The target is an F-box associated domain-containing protein from Capsicum, or possibly one domain of it.

Target sequence: MFTFDSSKNDYKAVMFMYDTYSPDRRKFVTVASLKGKKWRLHEFAYEIVSARDGITLHERLHYRVRVKHVWDGYGGHNTVIYFDPISEKFHMLPIPEHGREKNEIAGLGILNECLCMARQEHDRGFEILIIKQDGIKESWTSLFS

Starting minibinder sequence: MDVKATITTKKGSVFIAEFPLDAKDIDEAVRKYMAAFGDFLRDYGVKNVTFEADGETVTVPIN

In silico complex, binder last:
Amino acid sequence: MFTFDSSKNDYKAVMFMYDTYSPDRRKFVTVASLKGKKWRLHEFAYEIVSARDGITLHERLHYRVRVKHVWDGYGGHNTVIYFDPISEKFHMLPIPEHGREKNEIAGLGILNECLCMARQEHDRGFEILIIKQDGIKESWTSLFS
Amino acid sequence: MDVKATITTKKGSVFIAEFPLDAKDIDEAVRKYMAAFGDFLRDYGVKNVTFEADGETVTVPIN
Repeated sequence: MFTFDSSKNDYKAVMFMYDTYSPDRRKFVTVASLKGKKWRLHEFAYEIVSARDGITLHERLHYRVRVKHVWDGYGGHNTVIYFDPISEKFHMLPIPEHGREKNEIAGLGILNECLCMARQEHDRGFEILIIKQDGIKESWTSLFS
Repeated sequence: MDVKATITTKKGSVFIAEFPLDAKDIDEAVRKYMAAFGDFLRDYGVKNVTFEADGETVTVPIN
């Protein structure tokens, strides 16, 4: 997937891949700089829910991931990470908490040039949230319910 | 288009990458992919890459 690094006037390409011979499917990410003719490879700790469903907004690549708790061997929930082409690093996107419930993110999208997510709550049904200021947890706003 | 790349290394490891790519056909997809990742594939010791998209399959050797 491609995005633009405005600080260097360069496109960055990001590829997620997994080892087919590993029982735990060790995951890797390769970041390539097109103008710089450079690449970096890192083992990747997150499980991408769907690499086909990545969302580019303001040069950042957003993906849903599963986060597993090591201590219970099961249990985990979806969250959102994004790739910053300037730093070439991945960051967790702050998401509004719902007390002690796990977040189940059904999808990501773009609405009015803002990132939005569809979220299912265990006993409260379905909501759509939109982030008004990128990276600012308090700027998430419910569009209905 | 949705692309599946099967990456086989000279040491015999096999990796799979799946990604969307803005391309009209598989030949364009291969060109764009190789422009972005060709140096990585050569440096890492990749033997070939098999691309699958839109019911077509192409295998590209890495030199």

Every structure and binding effect described here was predicted by computation, not measured.

Round 1 introduced Phe37Thr into the binder's helix, and the variant ranked far worse than the starting design, which served as the reference. The phenyl ring had rested against the target's Ala13, Val14, Met15, Thr30 and Ala32; with threonine, the complex could not be modelled reliably. A small, polar side chain probably could not cover this largely nonpolar patch.

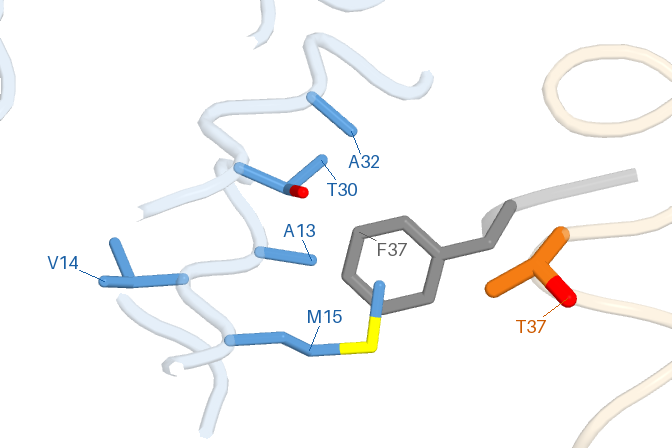
Phe37Thr beside the target's Ala13, Val14, Met15, Thr30 and Ala32, with the old side chain gray, the new one orange and target residues blue. Only one of the repeated predictions is pictured each time, with dashes for its possible hydrogen bonds; the description keeps to bonds found in a majority of the models.

In round 2, Phe19Asp, in the binder's second strand, was predicted to be neutral. Phenylalanine had made no consistent target contact, whereas aspartate lay against the target's Met1 and hydrogen-bonded to its backbone. The binder's Lys32 and Phe40 also reached the target's Phe2 and Leu41, respectively. These added contacts brought no evident advantage, and the edit was not kept.

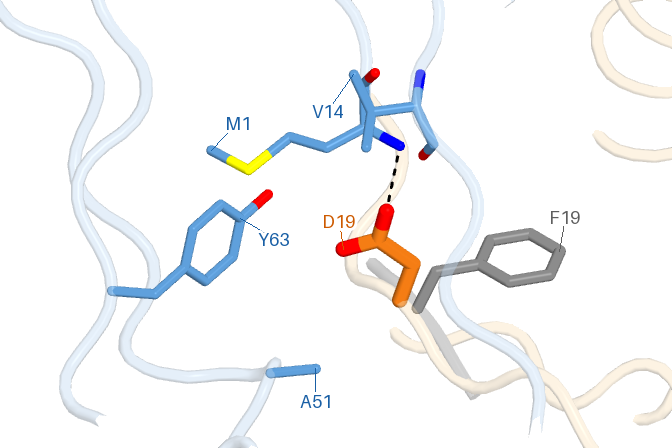
Phe19Asp with the target's Met1, Val14, Ala51 and Tyr63.

Round 3 tested Ile16Val in the same strand and left the ranking essentially unchanged. Both residues formed a backbone-to-backbone hydrogen bond with the target's Tyr18 and touched Tyr18 and Thr20. Valine retains the β-branching that suits a strand, so the lost carbon was apparently dispensable. The reference stayed as it was.

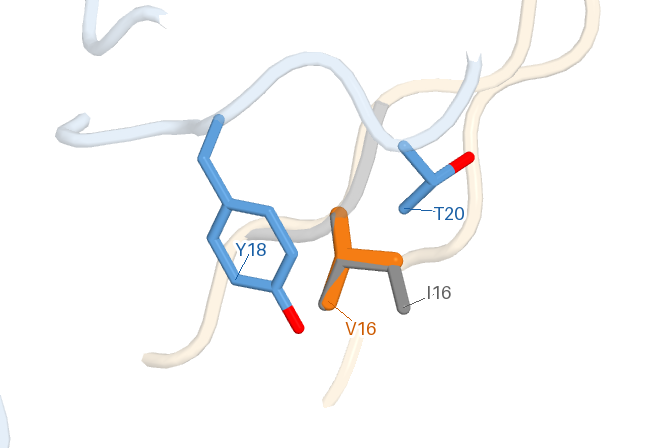
Ile16Val with the target's Tyr18 and Thr20.

The helix edits Ala36Met/Phe40Leu ranked far worse in round 4, and no dependable binding arrangement emerged. In the reference, Ala36 sat against the target's Phe2, while Phe40 spanned the target's Met15, Met17, Thr30 and Trp39. Methionine may have crowded the first site, or leucine underfilled the second, but their effects could not be separated.

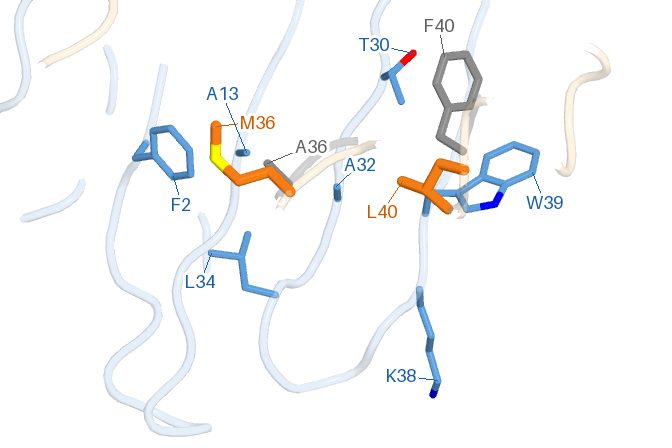
Ala36Met/Phe40Leu laid onto the earlier design's pose, with the target's Phe2, Ala13, Thr30, Ala32, Leu34 and Trp39.

Round 5 made the helix edit Asp39Asn, which was predicted to improve binding. Aspartate had only grazed the target's Lys37 and Trp39; asparagine hydrogen-bonded to the Lys37 backbone. An amide can donate a hydrogen bond, as a carboxylate cannot, which may explain the gain. Nearby, the binder's Phe40 gained the target's Leu41, while Phe37 lost the target's Val14. This variant became the reference.

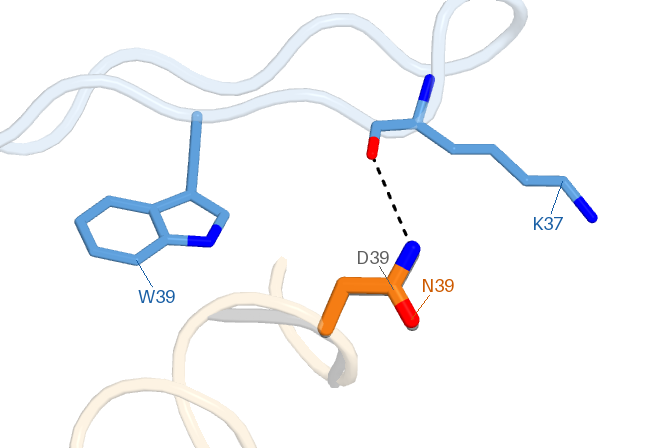
Asp39Asn with the target's Lys37 and Trp39.

With Val14Thr/Ala17Val in round 6, the modelled interaction became far weaker, and the binder's placement was uncertain. Both positions belong to its second strand. Val14 had hydrogen-bonded through its backbone to the target's Thr20 and touched Tyr21, while Ala17 fitted against the target's Met15 and Met17. Extra bulk between the methionines was a plausible cause, although neither edit was tested alone.

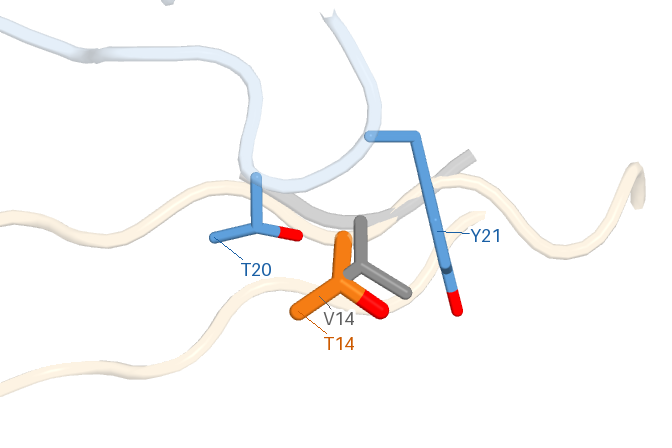
Val14Thr with the target's Thr20 and Tyr21.

Phe19Arg, in round 7, was predicted to impair binding. Phenylalanine had only a marginal contact with the target's Arg52, and arginine merely brushed the target's Met1, Phe2 and Val14. The binder's Phe37 recovered the target's Val14, without rescuing the variant. A positive charge near Arg52 and the target's amino terminus may have been unfavorable.

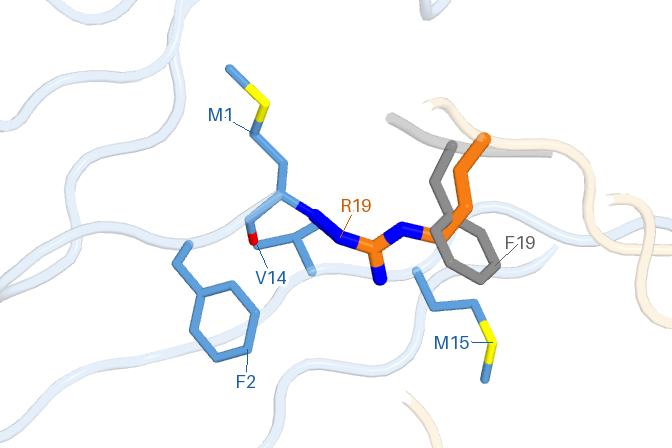
Phe19Arg with the target's Met1, Phe2, Val14 and Met15.

Round 8 returned to Phe19Asp, now alongside Asn39, and it ranked about level with the reference. In place of phenylalanine's glancing contact with the target's Arg52, aspartate lightly touched Met1, Val14, Met15, Phe16 and Ala51. The binder's Pro20 gained the target's Ala51, and Phe37 regained Val14. The site thus seemed to tolerate a negative charge better than a positive one, but the edit was not adopted.

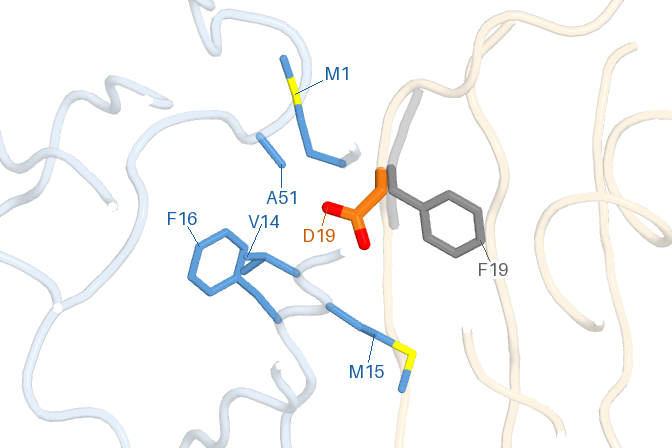
Phe19Asp with the target's Met1, Val14, Met15, Phe16 and Ala51.

In round 9, the helix edit Ala36Asn ranked worse. Asparagine retained alanine's contact with the target's Phe2 and added one with Ala13. Both neighbors are nonpolar and offer an amide no side-chain partner, and asparagine also favors a helix less than alanine does. Either cost could have outweighed the extra contact.

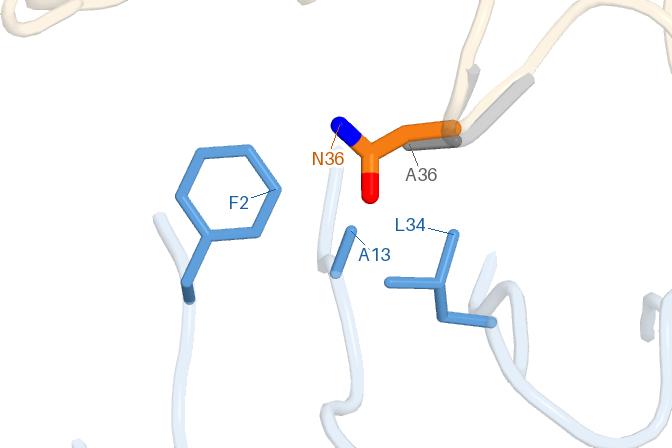
Ala36Asn with the target's Phe2, Ala13 and Leu34.

Phe40Tyr was predicted to be strongly deleterious in round 10. The phenyl ring had been surrounded by the target's Met15, Met17, Thr30, Trp39 and Leu41, and the tyrosine variant gave no trustworthy complex. Since the residues differ only by a hydroxyl group, the site probably lacked either room for it or a partner to satisfy it.

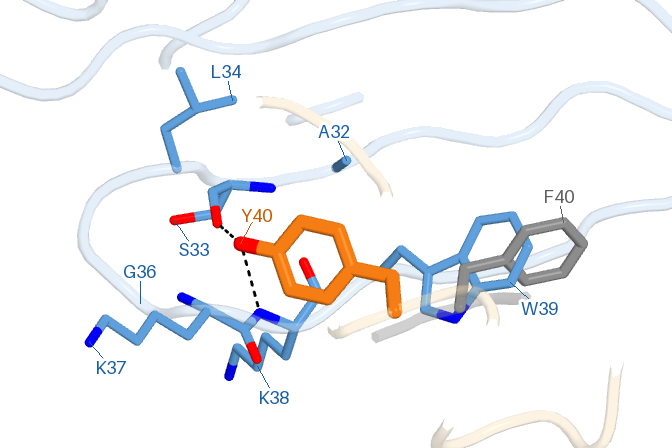
Phe40Tyr with the target's Ala32, Leu34, Lys37 and Trp39.

Round 11 combined Phe19Asp/Pro20Ser, and the modelled interaction grew stronger. Where phenylalanine had skimmed the target's Arg52, aspartate now met Met1 and hydrogen-bonded to its backbone. Serine preserved proline's contact with Arg52, and the binder's Phe37 regained the target's Val14. Because Phe19Asp alone had been neutral against this reference, Pro20Ser appeared to supply the difference, perhaps by freeing the strand to position the aspartate. Whether serine would have helped alone was unknown. Both edits passed into the new reference.

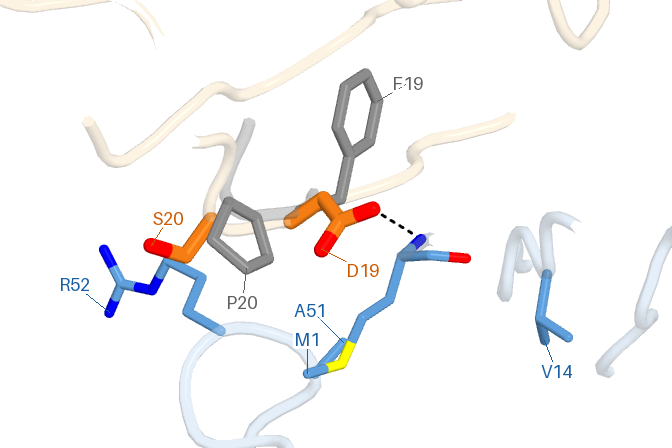
Phe19Asp/Pro20Ser with the target's Met1, Val14, Ala51 and Arg52.

Thr8Ile, in the binder's first strand, had no appreciable predicted effect in round 12. Neither residue made a lasting contact with the target, so the added hydrophobic surface had nothing to engage there. Threonine was retained.

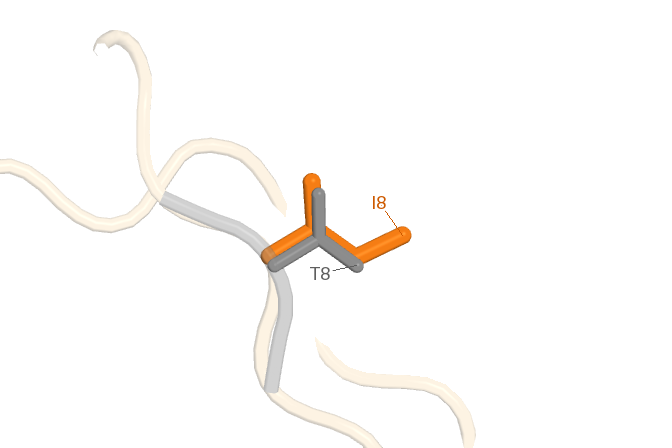
Thr8Ile, with no target residue close enough to be drawn.

In round 13, Ile16Leu/Phe37Ile ranked far worse and could not be placed on the target with any certainty. The binder's Ile16 had paired with the target's Tyr18 and touched Thr20, while Phe37 had covered the patch around the target's Met15. Losing the ring was the likelier cause, given round 1, but the loss of β-branching at position 16 could also have contributed.

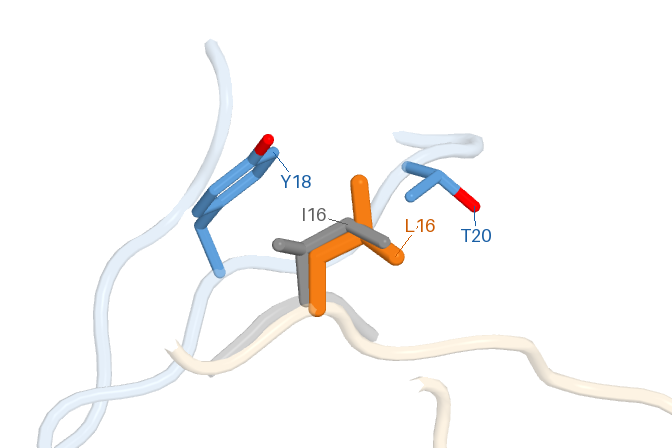
Ile16Leu with the target's Tyr18 and Thr20.

Round 14 brought Asp19Arg/Asn39Tyr, a pair predicted to impair binding. Arginine lost aspartate's hydrogen bond to the target's Met1 and made only faint contacts with Met1, Val14 and Arg52. Tyrosine leaned on the target's Lys37 and Trp39, which Asn39 only grazed in this reference, and the binder's Tyr44 also reached Trp39. However, the binder's Leu21, Phe37 and Phe40 lost the target's Phe2, Thr30 and Leu41, respectively. The result echoed round 7, though the tyrosine's share remained unresolved.

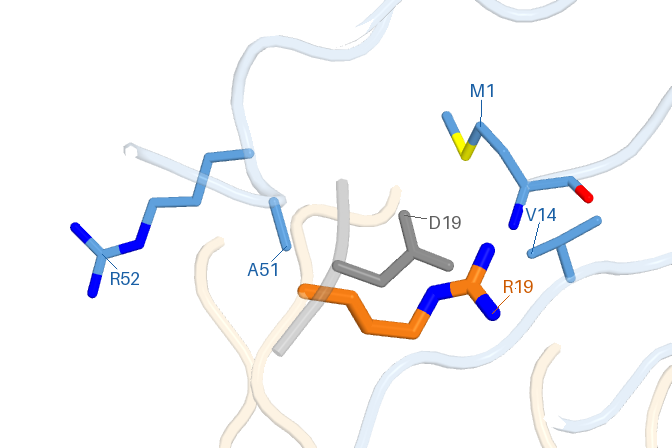
Asp19Arg with the target's Met1, Val14, Ala51 and Arg52.

The modelled interaction weakened greatly with Phe37Gln in round 15. Glutamine still touched the target's Met15 and formed a hydrogen bond with Thr30, but it gave up the ring's contacts with Ala13, Val14 and Ala32. The polar bond apparently could not replace broad nonpolar coverage, consistent with the other variants that lacked this phenylalanine.

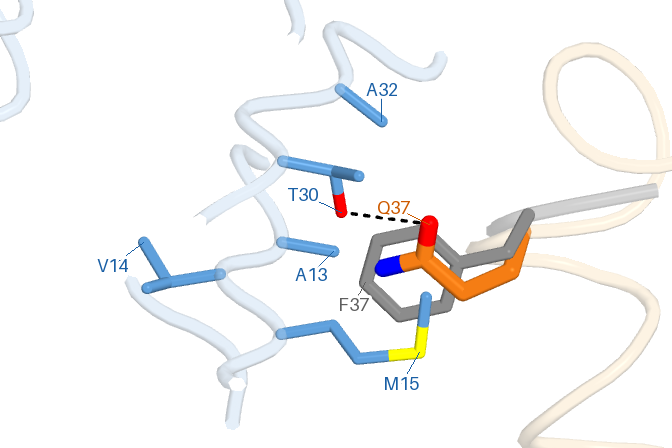
Phe37Gln with the target's Ala13, Val14, Met15, Thr30 and Ala32.

In round 16, Tyr33Gln, also in the helix, was predicted to be beneficial. Tyrosine had rested against the target's Met15, whereas glutamine only skirted Phe2. Meanwhile, the binder's Ala36 gained a contact with the target's Leu34. Removing the bulky ring may have let the helix settle differently, although the contacts did not fully explain the improvement. The variant became the reference.

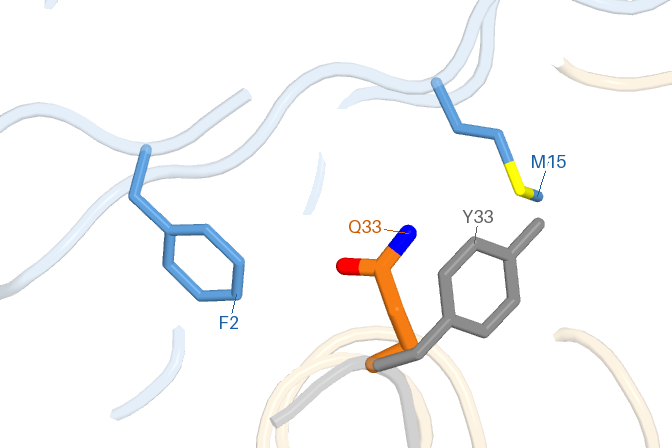
Tyr33Gln with the target's Phe2 and Met15.

Glu18Ile/Ser20Gly ranked far worse in round 17, leaving no reliable model of the complex. In the binder's second strand, Glu18 had lain just within reach of the target's Phe16, Ala51 and Arg52, and Ser20 had touched Arg52. The pair removed a negative charge near that arginine and made the backbone more flexible; either change might have been responsible.

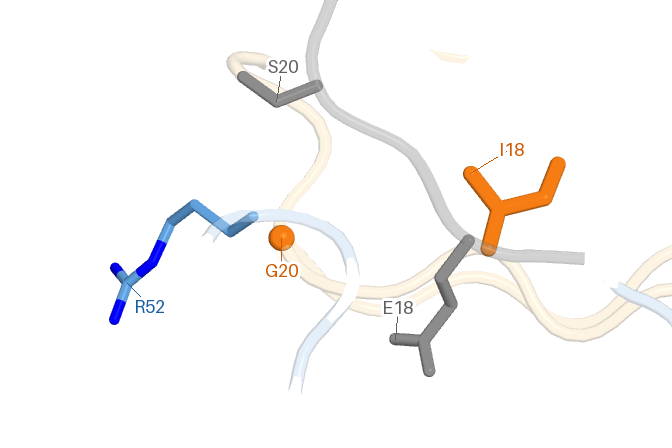
Glu18Ile/Ser20Gly with the target's Arg52.

Round 18 tested Val14Lys, which was predicted to be neutral. Lysine preserved valine's backbone hydrogen bonds to the target's Thr20 and its contact with Tyr21, suggesting that the main chain mattered most here. The target's Met17 lost contact with the binder's Phe15 and Ala17 but gained Ile7. The edit was not carried forward.

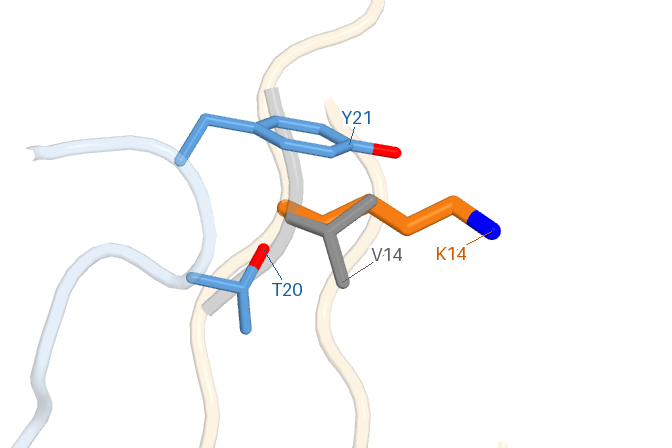
Val14Lys with the target's Thr20 and Tyr21.

The best design was therefore the reference from round 16, carrying Phe19Asp/Pro20Ser/Tyr33Gln/Asp39Asn. It ranked far better than the start, and its interface was predicted with confidence.

Final sequence: MDVKATITTKKGSVFIAEDSLDAKDIDEAVRKQMAAFGNFLRDYGVKNVTFEADGETVTVPIN

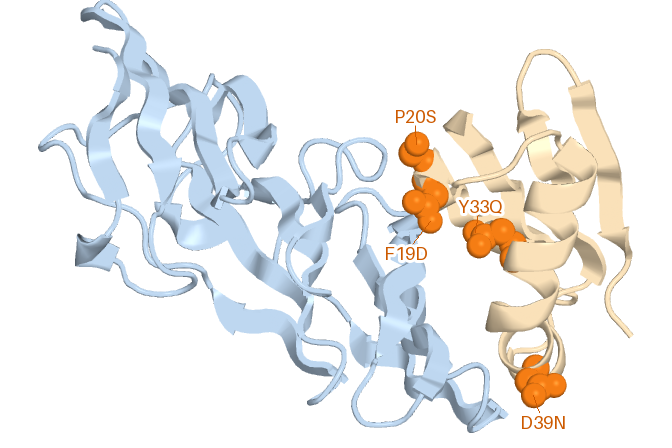
The whole final complex, with the target pale blue, the binder pale orange and side chains that differ from the start as orange spheres.

Against this target, the predictions favored a binder with phenylalanine at helix positions 37 and 40, the first covering the target's Ala13, Val14, Met15, Thr30 and Ala32, and the second meeting Met15, Met17, Thr30, Trp39 and Leu41. Every variant that replaced either ring ranked far worse. Around them, the preferred binder residues were a small alanine at 36, glutamine over tyrosine at 33, and asparagine over aspartate at 39. The binder's Asp43 and Tyr44, never varied, engaged the target's Trp39 and Leu41, respectively.

The modelled interface also rested on backbone pairing of binder positions 14 and 16 with the target's Thr20 and Tyr18. Valine or lysine served at 14, and isoleucine or valine at 16, with Phe15 and Ala17 providing nonpolar contacts alongside. Near the target's Met1 and Arg52, the predictions favored Asp19 together with Ser20 in the binder, with Glu18 left in place. They argued against arginine at 19, asparagine at 36 and even an added hydroxyl at 40. Extra bulk at 17 and glycine at 20 also warranted caution, although each was seen only in a paired edit.